Editing a minibinder against the bacterial protein YjaB

The target is YjaB, a putative N-acetyltransferase from bacteria. Its site combines a helical surface of aromatic and mostly acidic side chains with a strongly acidic loop flanked by two strands. The binder is a helical minibinder of 90 residues. Nothing here is measured in a lab: every structure and every outcome is computed.

Target sequence: MENKYIRKATEKDVSRVAEILIFNYRLNFYPIFKSDEYYFNELQVIDEAKRFYTDKQRFNNTYVYDDGAVKGFITVMNGEVDKLFVEPILQGNGIGAQLLEYAIDNCGAESLWALEKNVRAIEFYSRHGFRHSGEKKLEEDTDEYLLRLVK

Starting binder sequence: LFMEFMREKMEKGLSKGEQERVEELFQRLAQGDMEALDEIRALMNRIGISDEILAMYLLIRLRHAKFEVDDEQAEIIDKVEEVVEERLLN

The starting binder meets the target with its N-terminus and helix 1, and with helix 4 and the loop just before it. Each trial is made on, and compared with, the best design so far, called the template.

1. The edits are Phe2 to Arg and Met56 to Leu, and in the prediction this mutant looks like a large step backward. In the template, Phe2 of helix 1 rests against the target's Tyr38 and Asp141 and hydrogen bonds to both through its backbone. Met56 of helix 4 lies against the target's aromatic cluster of Phe33, Tyr38 and Tyr39. The variant has no reliable bound position, so its contacts cannot be read. A charge in place of the ring may be costly, but the two edits are not separated here.

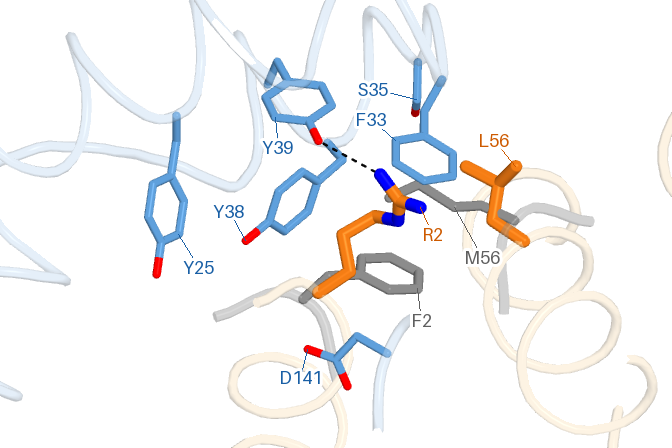
Phe2 to Arg and Met56 to Leu near the target's Phe33, Tyr38 and Asp141, with old side chains gray, new ones orange and target residues blue. Only one of the repeated predictions is pictured each time, with dashes for its possible hydrogen bonds; the discussion ignores those that don't recur across predictions.

2. The binder is changed by Phe2 to Asp, and what follows for predicted binding is severe impairment. No trustworthy complex emerges. Aspartate removes the ring that lies on the target's Tyr38 and would bring a negative charge close to its Asp141, so lost packing and repulsion are both plausible causes.

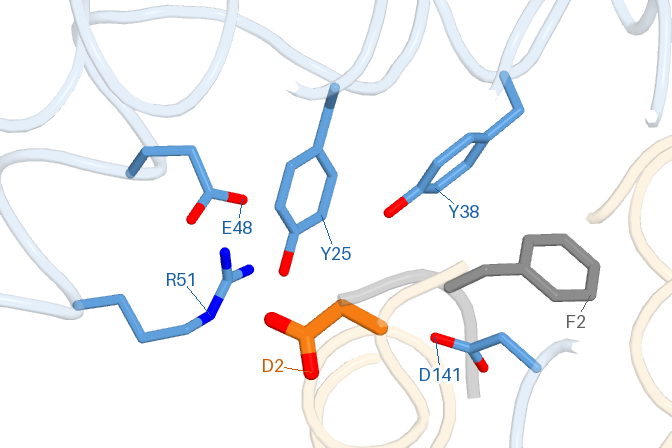
Phe2 to Asp, with the target's Tyr25, Tyr38, Glu48, Arg51 and Asp141.

3. With Phe2 to Val and Arg63 to Gln in place, the binder is predicted to underperform the template by a wide margin. Its placement on the target becomes uncertain. Valine is greasy but short, and probably cannot cover the surface that phenylalanine does. Arg63 of helix 4 leans on the target's Asp143, where glutamine would give up a complementary charge. Either edit could be responsible.

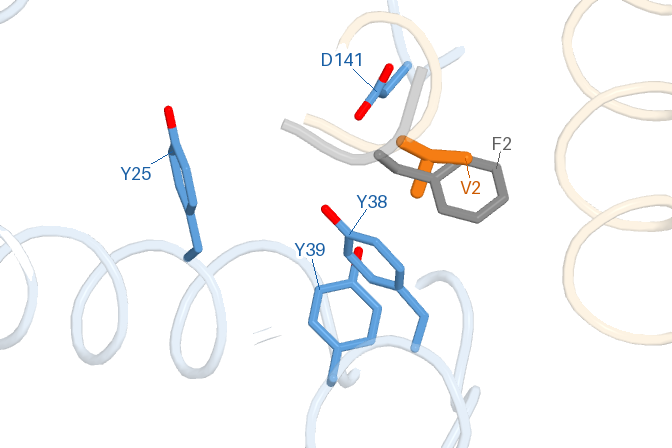
Phe2 to Val, with the target's Tyr25, Tyr38, Tyr39 and Asp141.

4. Incorporating Glu52 to Ser and Met56 to Arg is expected to leave affinity about the same. Glu52 of helix 4 hydrogen bonds to the target's Ser35 and to the backbone of Asp36 and Glu37, but sits near the like charge of Glu37. Serine only grazes Ser35 and Glu37. The binder's Arg56 keeps contact with the target's Phe33 and loses Tyr38 and Tyr39. Relief of repulsion may offset these losses. Neither edit is kept.

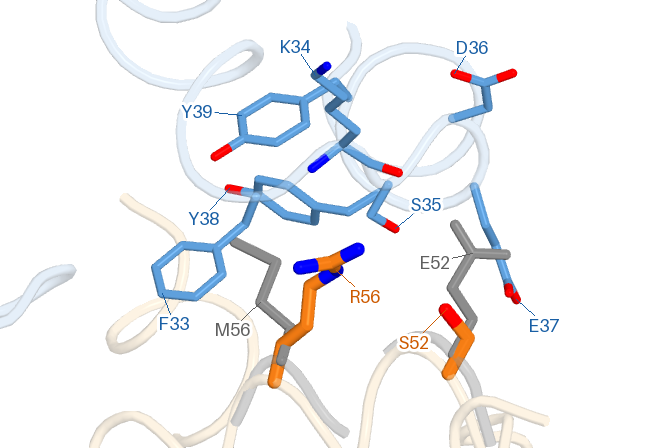
Glu52 to Ser and Met56 to Arg, along the target stretch from Phe33 to Tyr39.

5. For the variant with Glu8 to Pro and Ile60 to Glu, computed binding strength seems far lower than for the template. Glu8 of helix 1 normally forms a salt bridge with the target's Arg51, and Ile60 of helix 4 sits against the target's Phe33 and Asp141. The variant finds no dependable arrangement. Proline would remove the bridge and may distort the helix, while glutamate would put an acid between a ring and another acid.

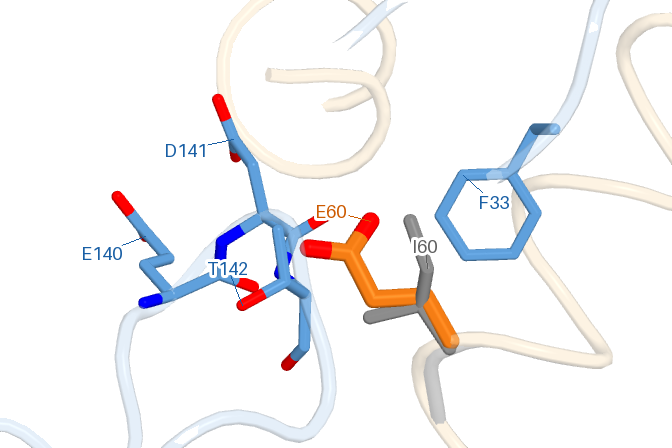
Ile60 to Glu, laid onto the template's pose, with the target's Phe33, Glu140, Asp141 and Thr142.

6. The mutant with Leu1 to Lys and Glu4 to Tyr looks like a step backward in modelled binding. Leu1, at the binder's tip, nestles against the target's Leu21 and Tyr25. Lysine keeps Tyr25 and the backbone bond to Asp141 and gains a salt bridge with Glu48, but it loses Leu21 and approaches the positive Arg51. The binder's Tyr4 still touches Arg51, without the salt bridge that glutamate makes. The new charge pair apparently does not repay the combined losses.

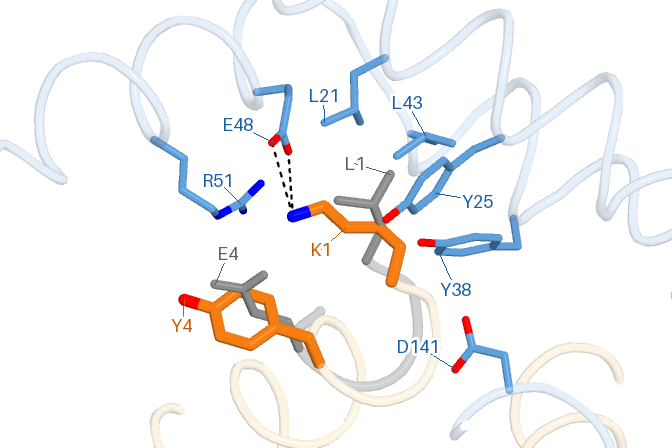
Leu1 to Lys and Glu4 to Tyr, with the target's Leu21, Tyr25, Glu48 and Arg51.

7. The binder is changed by Glu52 to Tyr, and the predicted result is a large loss of binding. The complex can no longer be placed with confidence. Losing glutamate's hydrogen bonds is unlikely to be the whole reason, since the serine variant of trial 4 also lacks them. More probably, the long aromatic side chain fits poorly beside the target's Ser35 and Glu37.

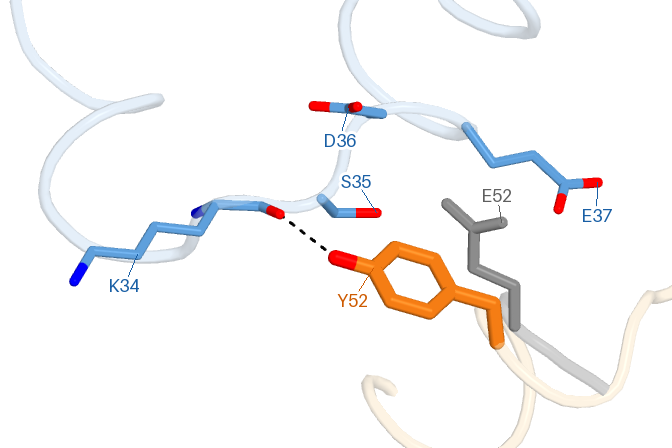
Glu52 to Tyr, with the target's Lys34, Ser35, Asp36 and Glu37.

8. With Phe2 to Leu in place, the binder underperforms the template in the prediction. Leucine retains the backbone hydrogen bonds and the packing against the target's Tyr38, but no longer packs against Asp141. Elsewhere, the backbone of Leu1 bonds to the target's Tyr38, Met56 reaches the target's Ser35, and Glu4 nears the like charge of the target's Glu48. Leucine seems large enough to hold the binder in position, though it is an incomplete substitute for the ring.

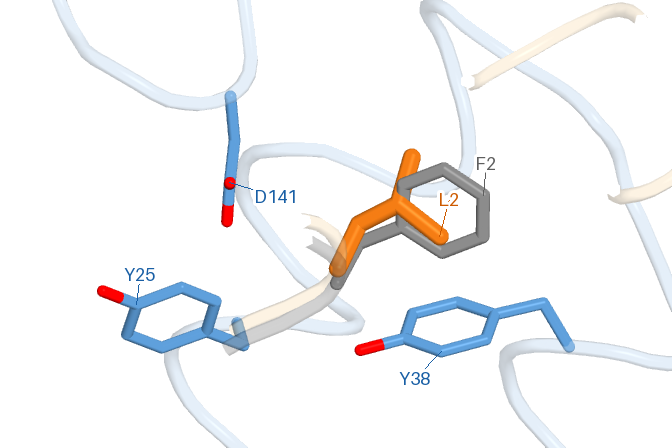
Phe2 to Leu, with the target's Tyr25, Tyr38 and Asp141.

9. Incorporating Phe2 to Leu together with Glu8 to Gln is expected to reduce affinity. Leu2 behaves as before, and Gln8 trades the salt bridge with the target's Arg51 for a hydrogen bond and packing. The binder's Leu1 gains backbone bonds to Tyr25 and Tyr38, while helix 4 adds a contact with Ser35 and loses those with Asp36, Tyr39 and Tyr145. Leucine alone is already unfavorable, so the glutamine's share is unclear, but it provides no rescue.

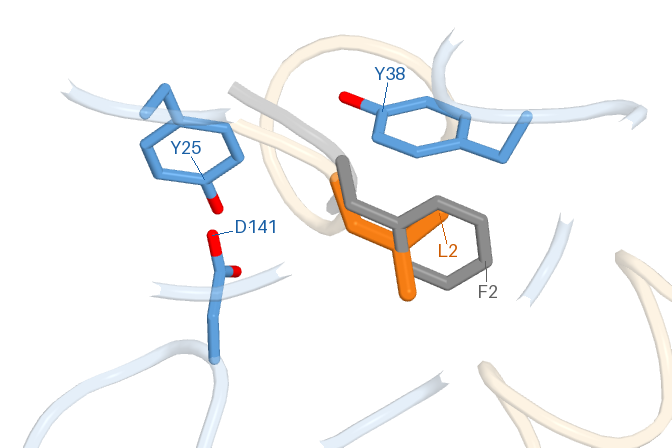
Phe2 to Leu in the double variant, beside the target's Tyr25, Tyr38 and Asp141.

10. For the variant with Glu52 to His and Leu59 to Met, predicted binding strength seems level with the template. Histidine merely brushes the target's Ser35 and Glu37, shedding both glutamate's hydrogen bonds and its charge conflict, which may roughly cancel. Position 59 of helix 4 makes no lasting target contact as either leucine or methionine. The template stays as it is.

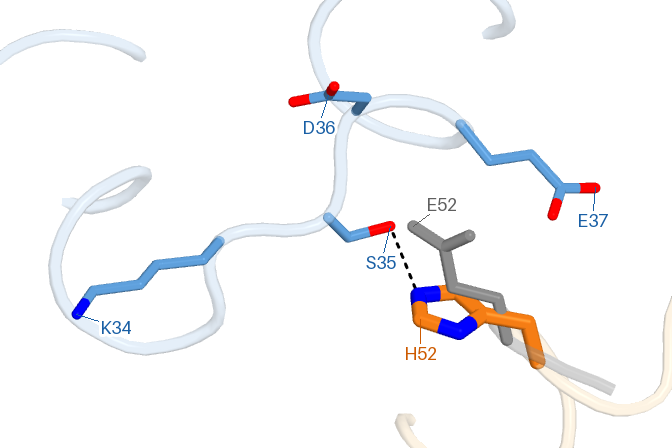
Glu52 to His, with the target's Lys34, Ser35, Asp36 and Glu37.

11. The mutant with Met3 to Arg and His64 to Tyr looks like a major setback for computed binding. Both original residues grip the target's acidic loop. Met3 of helix 1 lies on Glu140 and Asp141, and His64 of helix 4 touches Leu138 and Glu140 while hydrogen bonding to the backbone of Glu139 and Thr142. The variant yields no convincing bound structure. Tyrosine may be too long to reproduce histidine's bonds, though the arginine could also be at fault.

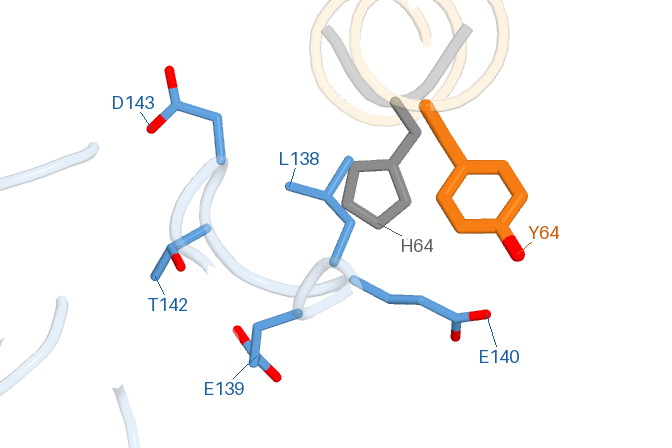
His64 to Tyr, with the target's Leu138, Glu139, Glu140, Thr142 and Asp143.

12. The binder is changed by Phe2 to Tyr, and what follows is weaker predicted binding. Tyrosine makes the same packing contacts and backbone bonds with the target's Tyr38 and Asp141, so the contacts do not explain the decline. One possibility is that the added hydroxyl is partly buried without a good partner.

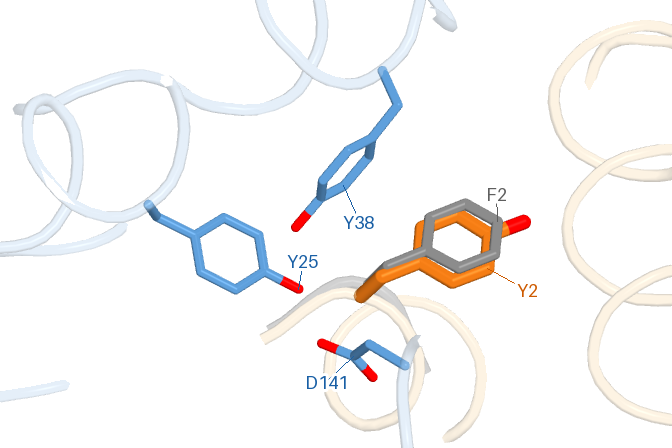
Phe2 to Tyr, with the target's Tyr25, Tyr38 and Asp141.

13. With Met56 to His and Phe67 to His in place, the binder is predicted to outperform the template. Of the target's aromatic cluster, His56 touches only Phe33. Farther along helix 4, His67 preserves phenylalanine's packing against the target's Leu138 and Tyr145 and adds a hydrogen bond to Tyr145. A ring that both packs and bonds is an appealing explanation, but neither edit is tested alone. Both enter the template.

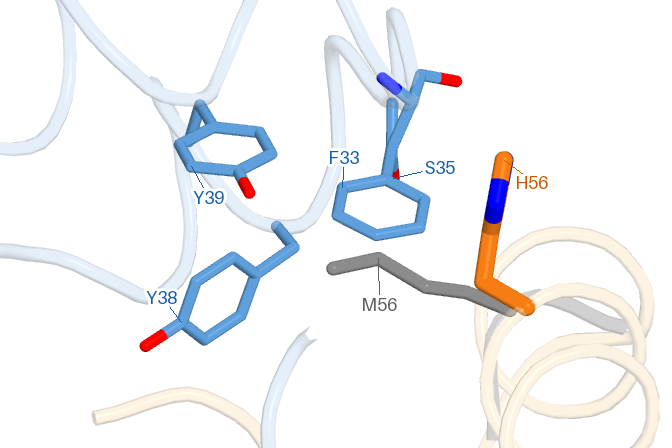
Met56 to His, with the target's Phe33, Ser35, Tyr38 and Tyr39.

14. Incorporating Glu4 to Arg and Glu52 to Asp is expected to boost affinity. In the current template, Glu4 has only faint contact with the target's Arg51 and Glu140. Arginine forms a salt bridge with the target's Glu48 and lies along Arg51 despite their like charges. The shorter Asp52 keeps the hydrogen bond to Ser35, gives up the backbone bonds, and rests against Glu37 without the earlier close approach of charges. Elsewhere, His56 gains a hydrogen bond to the target's Tyr39 and His67 one to the backbone of its Asp143, while the binder's Ser50 loses its bond to Glu37. Better charge matching may contribute at either position, and both edits are carried forward.

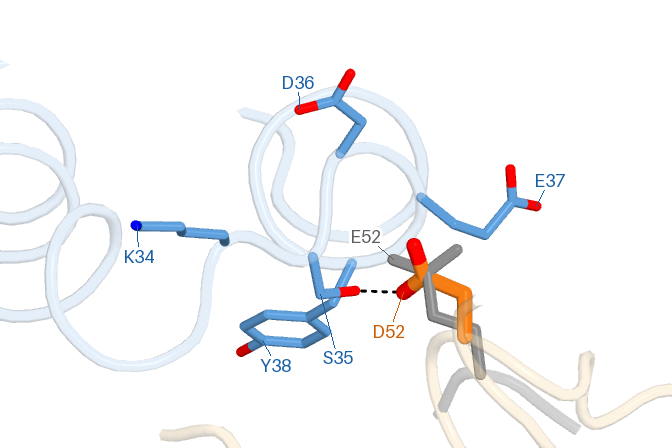
Glu52 to Asp, along the target stretch from Lys34 to Tyr38.

15. For the variant with Arg7 to Val and Ile60 to Met, modelled binding strength seems far lower than for the template. Arg7 of helix 1 forms a salt bridge with the target's Glu140, whereas valine makes no stable contact. Met60 keeps isoleucine's contacts with the target's Phe33 and Asp141 and adds Thr142. The lost bridge is the more visible suspect, although methionine may also fit less well. Neither edit is kept.

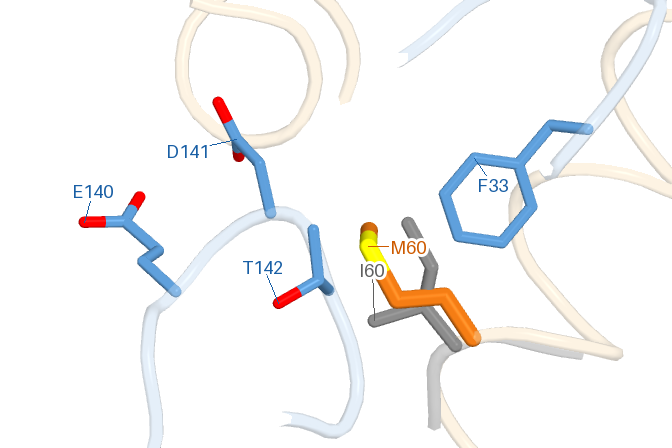
Ile60 to Met, with the target's Phe33, Glu140, Asp141 and Thr142.

16. The Leu59 to Thr mutant looks like an improvement in predicted binding. Leucine has no persistent contact with the target, while threonine settles against its Phe33. Since methionine also makes no steady contact in trial 10, the smaller, branched side chain may let helix 4 sit more snugly on that ring. This gain belongs to a single edit, which is kept.

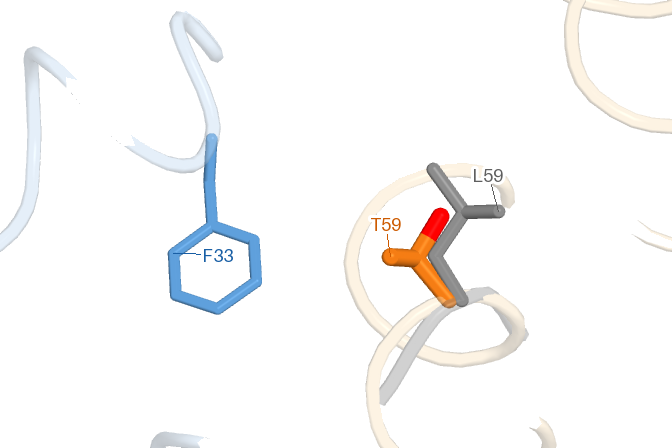
Leu59 to Thr, with the target's Phe33.

The best design is that of trial 16, which is predicted to bind far better than the start and has a confidently modelled interface. It carries Glu4 to Arg, Glu52 to Asp, Met56 to His, Leu59 to Thr and Phe67 to His.

Final binder sequence: LFMRFMREKMEKGLSKGEQERVEELFQRLAQGDMEALDEIRALMNRIGISDDILAHYLTIRLRHAKHEVDDEQAEIIDKVEEVVEERLLN

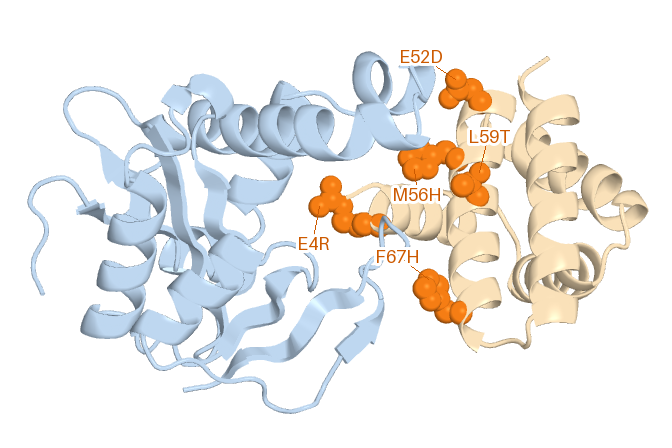
The whole final complex, with the target pale blue, the binder pale orange and side chains that differ from the start as orange spheres.

At the binder's N-terminus, the predictions favor a hydrophobic run of Leu1, Phe2 and Met3 whose backbone bonds to the target's Asp141. Phenylalanine at position 2, lying on the target's Tyr38, is the best-supported preference: leucine and tyrosine both fall short, and aspartate does much worse. The favored charges on helix 1 pair Arg4 with the target's Glu48, Arg7 with its Glu140 and Glu8 with its Arg51, although each is tested only alongside another edit.

On helix 4, the predictions favor a short acid at position 52 beside the target's Ser35, and His56, Thr59 and Ile60 around its Phe33. Histidines at 64 and 67 supply both packing and hydrogen bonds to the acidic loop and neighboring strands, with Arg63 beside the target's Asp143. The binder's Phe5 and Ile53 also cover the target's Tyr38 but are never varied. The clearest things to avoid are replacing Phe2 and putting tyrosine at 52. Paired edits also warn, less firmly, against a charge at 1, 3 or 60, proline at 8, tyrosine at 64 and the loss of Arg7.